Biochemist: The target is a DUF3783 domain-containing protein from Deferribacter, possibly just one domain of it: MSGKKVLACGLDGEQKDLLMDLCSQKGFDYIFAYRNQDDLLIKDILNGAGNFEKGDIHSEVLIMFAGAEQNEIIDFIESYKKVDLPKPLFCMVTEHNLNWSLKELLDHLVKEREEVKRYMQNRNNNK

The starting binder is a nanobody: DVQLQASGGGSVQAGGSLRLSCVASQNILDFISMGWYRQVPGSQRERVALINNNGAEYAGSVEGRFTISRDNAKNSIYLQMNNLKPEDSAVYYCRAVDRKIYWGQGTQVTVSS

Structure prediction before any mutation:
């Protein structure tokens, strides 16, 4: 049984197909989540809850790794950057975020991205 | 740009066999994946088979009957289709992926009962 998965949001059409090809090449399973799952917990989505084949697509692109080793994640990310896919929010499943809703996860990652950006700007300014 | 040339389609009776070929304009080892899709009028293209460095994957409806393979020296992939059924009738498309998705022109497969 494969233990490594990608949970993805925000991709449509050929973008989903392209991610599926990348996942197959790297030995990852995949789950696509949609806006109608926003109130579901990450752990439940990863276990197939809400199993919707269609729904409204998130405006943010998420690529979330579960069950993969650090080197496998780095390799996946490097390959992802070479294909014609939008820049995503990358994250890993943790014991904590498994208990978050999908919306909470996405909101958190957006806020985190802004904080990292501000920190890096301040470091450059304070050299 | 990548160019893909598919061939080998035709008409065959149910239970028969056909072999599709697809020649790529660049080294097929550089693709993330290559594969075969098929389409009947009024439907979306569906994946039939995919091959990458991890091996081959098949749609459930063709597993055990179809075999995808690569010949790196000829820059080609093949689809051996055995025990063909009327529901296999479709236009078959070769597909390759590196940075993006490339499609070949279709080749018609017609299986009569």
């Amino acid at each position: 049984m494969s233990g490594k998965k990608v949970l993805a949001c925000g991709l449509d059409g050929e973008q989903k197909d392209l991610l599926m090809d990348l996942c197959s090449q790297k030995g990852f399973d995949y789950i696509f989540a949609y806006r109608n799952q926003d109130d579901l917990l990450i752990k439940d989505i990863l276990n197939g809850a809400g199993n919707f084949e269609k729904g409204d697509i998130h405006s943010e692109v998420l690529i979330m790794f579960a069950g993969a080793e650090q080197n496998e994640i780095i390799d996946f990310i490097e390959s992802y950057k070479k294909v014609d896919l939008p820049k995503p929010l990358f994250c890993m499943v943790t014991e904590h975020n498994l208990n978050w809703s999908l919306k909470e996860l996405l909101d958190h990652l957006v806020k985190e991205r802004e904080e990292v950006k501000r920190y890096m700007q301040n470091r450059n300014n304070n050299k | 740009d990548v160019q893909l040339q598919a061939s080998g389609g035709g008409s065959v009776q149910a239970g028969g066999s056909l072999r599709l070929s697809c020649v790529a304009s660049q080294n097929i080892l550089d693709f993330i994946s290559m594969g075969w899709y098929r389409q009947v009028p009024g439907s979306q293209r569906e994946r039939v088979a995919l091959i990458n460095n991890n091996g081959a994957e098949y749609a459930g409806s063709v597993e055990g009957r179809f075999t995808i393979s690569r010949d790196n020296a000829k820059n080609s992939i093949y689809l051996q289709m055995n025990n063909l059924k009327p529901e296999d009738s479709a236009v078959y498309y070769c597909r390759a992926v590196d940075r993006k998705i490339y499609w070949g022109q279709g080749t018609q497969v017609t299986v009569s009962s």

With each chain numbered sequentially rather than by an antibody scheme, how does it sit?

Structural biologist: Mostly along a target helix. In the binder's CDR1, I32 rests against target D21 and Q25, and S33 hydrogen-bonds to D21. In CDR2, N52 and E57 hydrogen-bond to target S24, and N54 to the backbone of S24 and Q25. In CDR3, R95 forms a salt bridge with D21, I101 lies against target E14 and L18, and R99 reaches a target loop, touching V83 and pairing backbones with D84. Every structure and outcome here is a model's prediction, not a laboratory measurement.

Biochemist: Trial 1 makes the binder mutations E57→H and V97→K. E57 bonds to target S24, while V97 grazes L18 and D21. What happens?

Structural biologist: The variant is predicted to bind far worse, with no reliable pose. Histidine may lose the serine bond, or lysine may be too long for its spot beside the helix; the two cannot be separated. The parent, our best design so far, remains the starting one.

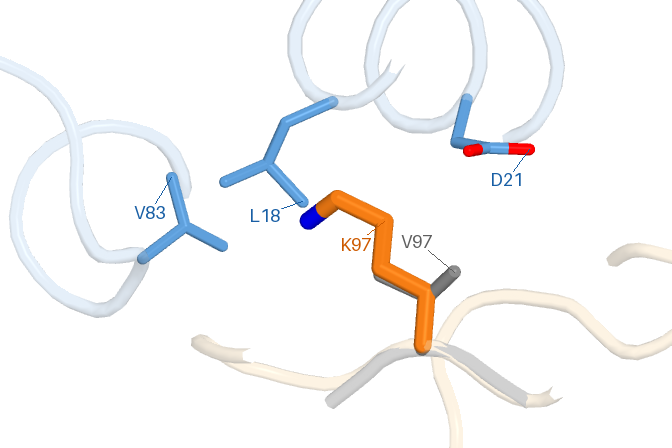
V97→K overlaid on the parent's pose near target L18, D21 and V83, with the old side chain gray, the new one orange and target residues blue. Throughout, dashed lines are the polar contacts of just the one model drawn; the discussion ignores those that don't recur across predictions.

Biochemist: Trial 2 pairs F31→Y, in CDR1, with E57→R. F31 only brushes target Q25, and E57 has its bond to S24.

Structural biologist: Together they are predicted to diminish binding sharply, and no dependable pose emerges. Both trials replace a carboxylate that can accept serine's hydrogen bond, which casts suspicion on position 57, but each includes another mutation. The parent stays.

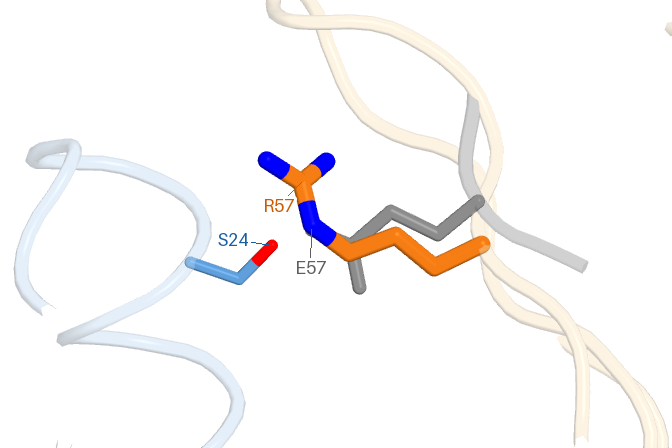
E57→R beside target S24.

Biochemist: Trial 3 is D98→Y, in CDR3, where the aspartate hardly reaches target V83.

Structural biologist: This one is predicted to bind better and becomes the parent. Tyrosine is just as marginal at V83, but binder I32 now meets target L22 and V97 settles against D21, while I101 loses E14. Perhaps removing a negative charge near an acidic surface helps, or the loop sits differently.

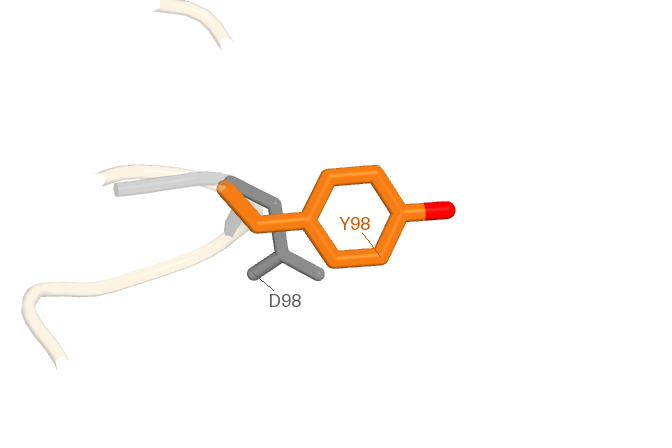
D98→Y, with no target residue close enough to be drawn.

Biochemist: Trial 4 combines L50→R, N52→L, Y98→V and R99→W. L50 skims target D21 and S24, N52 bonds to S24, Y98 grazes V83, and R99 pairs backbones with D84.

Structural biologist: Predicted binding is much worse, and the model cannot place the binder with confidence. Leucine cannot make the side-chain bond of N52, and arginine and tryptophan add bulk, but no single culprit can be named. We keep the parent.

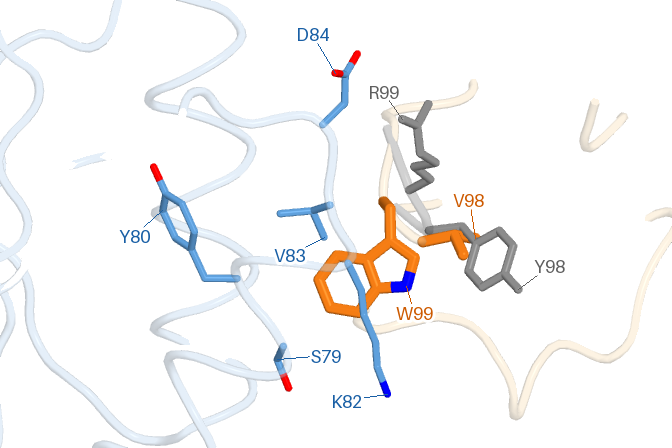
R99→W and Y98→V overlaid on the parent's pose, near target residues including K82, V83 and D84.

Biochemist: Trial 5 trims side chains with F31→L and V97→A. F31 brushes target Q25, and V97 lies against D21.

Structural biologist: The pair is predicted to boost binding, so both are carried forward. L31 and A97 touch what their predecessors did. Elsewhere, binder I101 adds target E14 and D17, and framework W103 hydrogen-bonds to E14. Smaller side chains may let the nanobody settle closer to the helix, though the credit belongs to the pair.

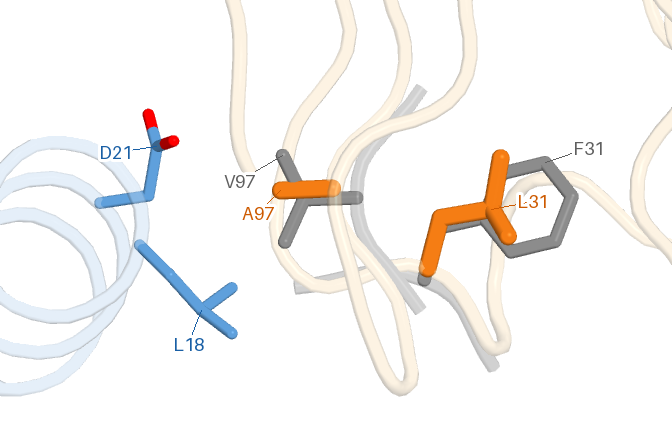
V97→A and F31→L, with target L18 and D21.

Biochemist: Trial 6 is N54→Y. The asparagine bonds to the backbone of target S24 and Q25.

Structural biologist: Tyrosine there is predicted to bind far worse, so it is dropped. It leans on Q25, but the backbone bonds vanish, as do the links from binder N52 to S24, I32 to L22 and W103 to E14. A compact amide probably suits the exposed backbone at this end of the helix, whereas a large ring disturbs the wider fit.

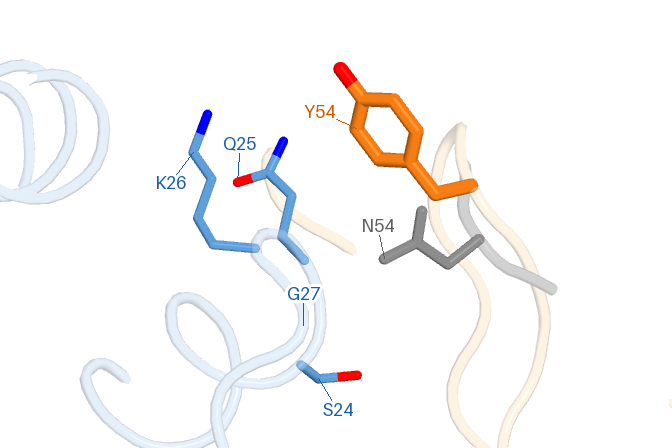
N54→Y with target S24, Q25, K26 and G27.

Biochemist: Trial 7 changes its neighbor, N53→S. That asparagine has no consistent target contact.

Structural biologist: Predicted binding is essentially unchanged, and the parent stays. Serine only grazes target Q25, so either small polar residue seems acceptable at this fringe.

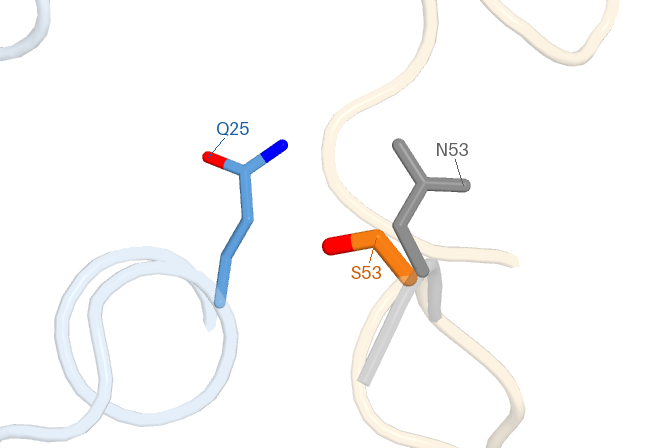
N53→S near target Q25.

Biochemist: Trial 8 is S33→A, at the serine that hydrogen-bonds to target D21.

Structural biologist: It is predicted to bind about as well as the parent, which keeps S33. Alanine makes no lasting contact, so the bond appears dispensable, perhaps because binder R95 already gives D21 a charged partner.

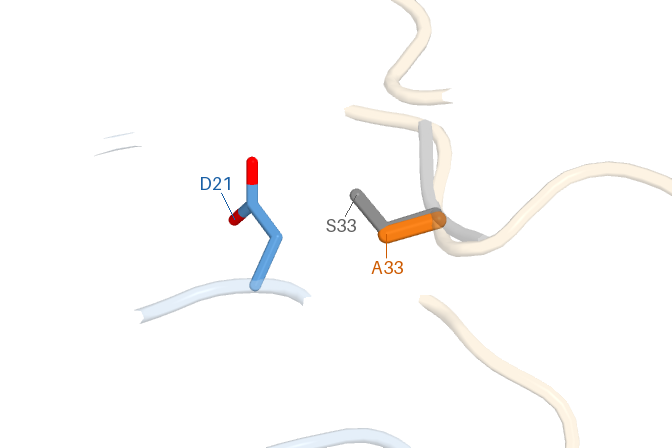
S33→A beside target D21.

Biochemist: Trial 9 is I101→R. The isoleucine lies across target E14, D17 and L18.

Structural biologist: The mutation is predicted to diminish binding greatly and is not kept. Arginine does form salt bridges with E14 and D17, while binder Y37 bonds to D17 and R47 pairs with D21. But position 101 loses L18, I32 loses L22, and W103 loses E14. I infer that nonpolar cover for the helix's leucines matters more than extra charge pairs, which must compete with water.

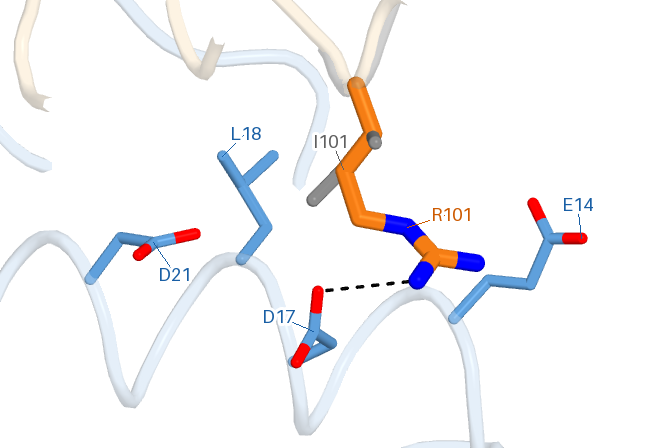
I101→R with target E14, D17, L18 and D21.

Biochemist: Trial 10 is R99→G, where the binder's backbone bonds to that of target D84.

Structural biologist: The prediction is far worse binding, so R99 stays. The backbone bond survives, yet binder I32 loses target L22 and I101 loses D17. Glycine may make CDR3 too flexible, and it removes a positive charge near D84; the contacts alone don't settle the cause.

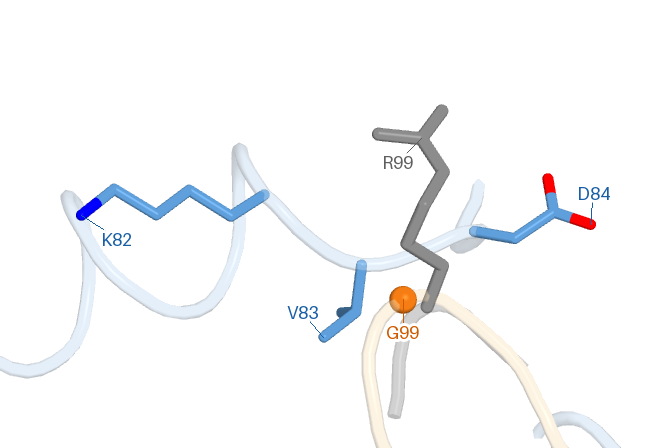
R99→G with target K82, V83 and D84.

Biochemist: Trial 11 brings N52→D and N54→S. N52 bonds to target S24, and N54 to the backbone of S24 and Q25.

Structural biologist: This variant is predicted to bind worse, leaving the parent in place. Both new residues make only glancing contact. Binder E57 also loses S24, I32 loses L22 and I101 loses D17, although R99 now rests on D84. Serine may be too short to reach the backbone, and aspartate may repel E57; either could loosen CDR2.

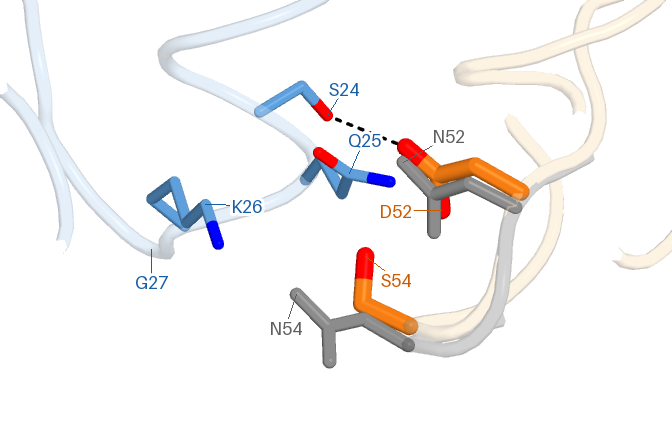
N54→S and N52→D with target S24, Q25, K26 and G27.

Biochemist: Trial 12 has I32→P and L50→E. I32 nestles against target D21, L22 and Q25, while L50 skims D21 and S24.

Structural biologist: They are predicted to diminish binding severely, with no trustworthy pose, and neither is kept. Proline could distort CDR1 and sacrifice its packing, while glutamate would put a negative charge near D21. Either might be enough.

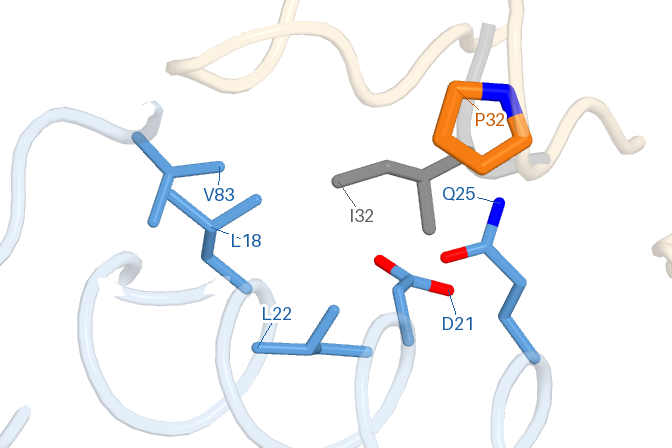
I32→P overlaid on the parent's pose, with target L18, D21, L22, Q25 and V83.

Biochemist: Trial 13 reworks CDR3 with A97→L, R99→E, K100→R and I101→L. A97 touches target D21, R99 pairs backbones with D84, K100 grazes L18 and D84, and I101 covers E14, D17 and L18.

Structural biologist: The result is predicted to bind far worse, without a convincing pose, so the parent stands. Glutamate near D84 could be repelled, and leucine at 97 could crowd the helix, but the mutations cannot be judged individually.

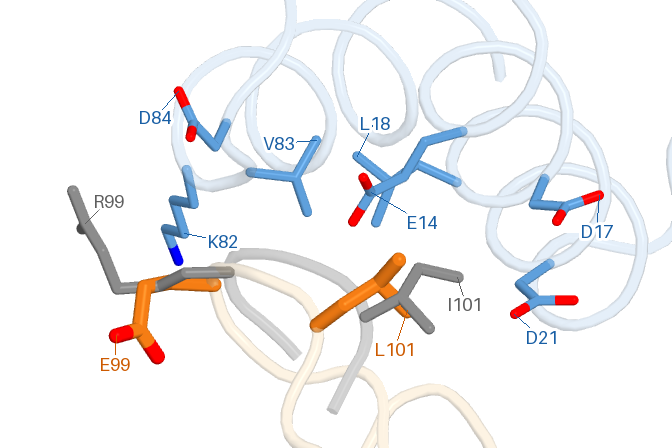
I101→L and R99→E overlaid on the parent's pose, with target residues including E14, L18, D21 and D84.

Biochemist: Trial 14 is I32→T with Y98→T. I32 contacts target D21, L22 and Q25, and Y98 brushes L18 and V83.

Structural biologist: Much worse binding is predicted, no pose is reliable, and both are discarded. Threonine branches like isoleucine but is shorter and polar, so it may serve L22 poorly. Position 98 could also contribute.

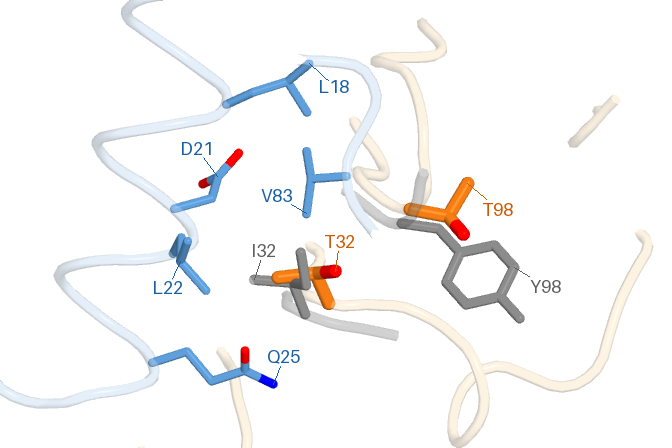
I32→T and Y98→T overlaid on the parent's pose, with target L18, D21, L22, Q25 and V83.

Biochemist: Trial 15 is R95→H, at the arginine that forms a salt bridge with target D21.

Structural biologist: Histidine is predicted to diminish binding markedly, so R95 remains. The pose shifts, with H95 resting on target D17. Binder S33 makes new contacts with D21 and Y37 bonds to D17, but I32 loses D21 and L22, and N52 loses S24. Shorter and mostly uncharged, histidine probably cannot replace the salt bridge that holds the binder in register.

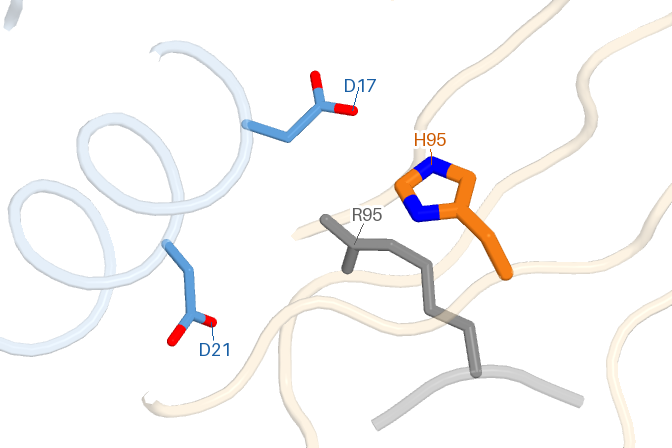
R95→H with target D17 and D21.

Biochemist: Trial 16 combines L29→F, N52→S, Y98→A and I101→L. L29 has no regular target contact, N52 bonds to S24, Y98 brushes L18 and V83, and I101 covers E14, D17 and L18.

Structural biologist: The set is predicted to bind better and becomes the parent. F29 stays clear of the target, S52 rests on Q25, A98 remains marginal, and L101 covers E14 and L18. Binder R47 gains a salt bridge to D21, while N54 trades its Q25 backbone bond for packing. No single mutation earns the credit, but leucine plausibly preserves the nonpolar cover on L18, and the tyrosine ring at 98 is unnecessary in this combination.

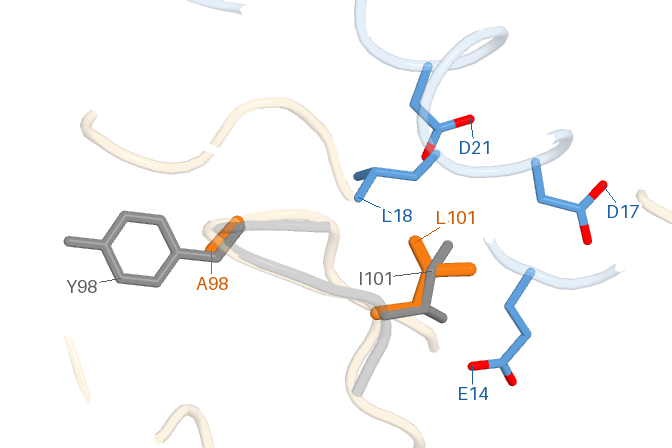
I101→L and Y98→A with target E14, D17, L18 and D21.

Biochemist: Which design is best overall?

Structural biologist: That one, carrying L29→F, F31→L, N52→S, V97→A, D98→A and I101→L. It has a confidently modelled interface and is predicted to bind far better than the start: DVQLQASGGGSVQAGGSLRLSCVASQNIFDLISMGWYRQVPGSQRERVALISNNGAEYAGSVEGRFTISRDNAKNSIYLQMNNLKPEDSAVYYCRAAARKLYWGQGTQVTVSS

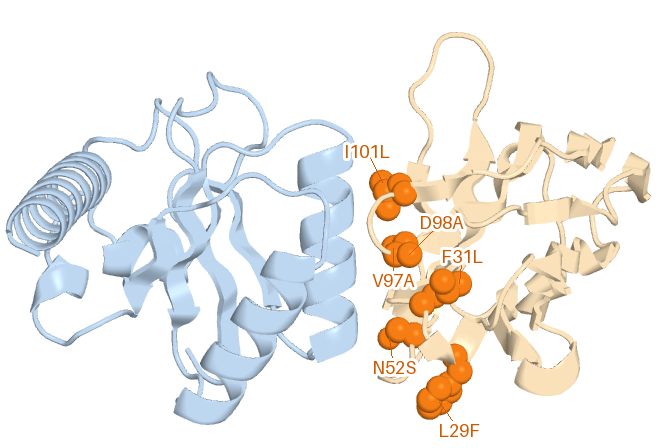
The final complex, with the target pale blue, the binder pale orange and side chains that differ from the start as orange spheres.

Biochemist: So what does this target want from a binder?

Structural biologist: The predictions favor positive charge at target D21, from binder R95 with R47 alongside, and aliphatic side chains at binder 32 and 101 against target L22 and L18. They favor N54 and E57 as hydrogen-bond partners for target S24, R99 beside the V83 and D84 loop, and W103 bonding to E14. Small residues fit at binder 52, 97 and 98, though that evidence comes from combined mutations, and 33 and 53 tolerate modest swaps.

They disfavor histidine at 95, a bulky ring at 54, glycine at 99 and arginine at 101, even with its added salt bridges. Less certainly, they argue against replacing I32 or E57, enlarging 97, or placing acidic side chains near target D21 and D84.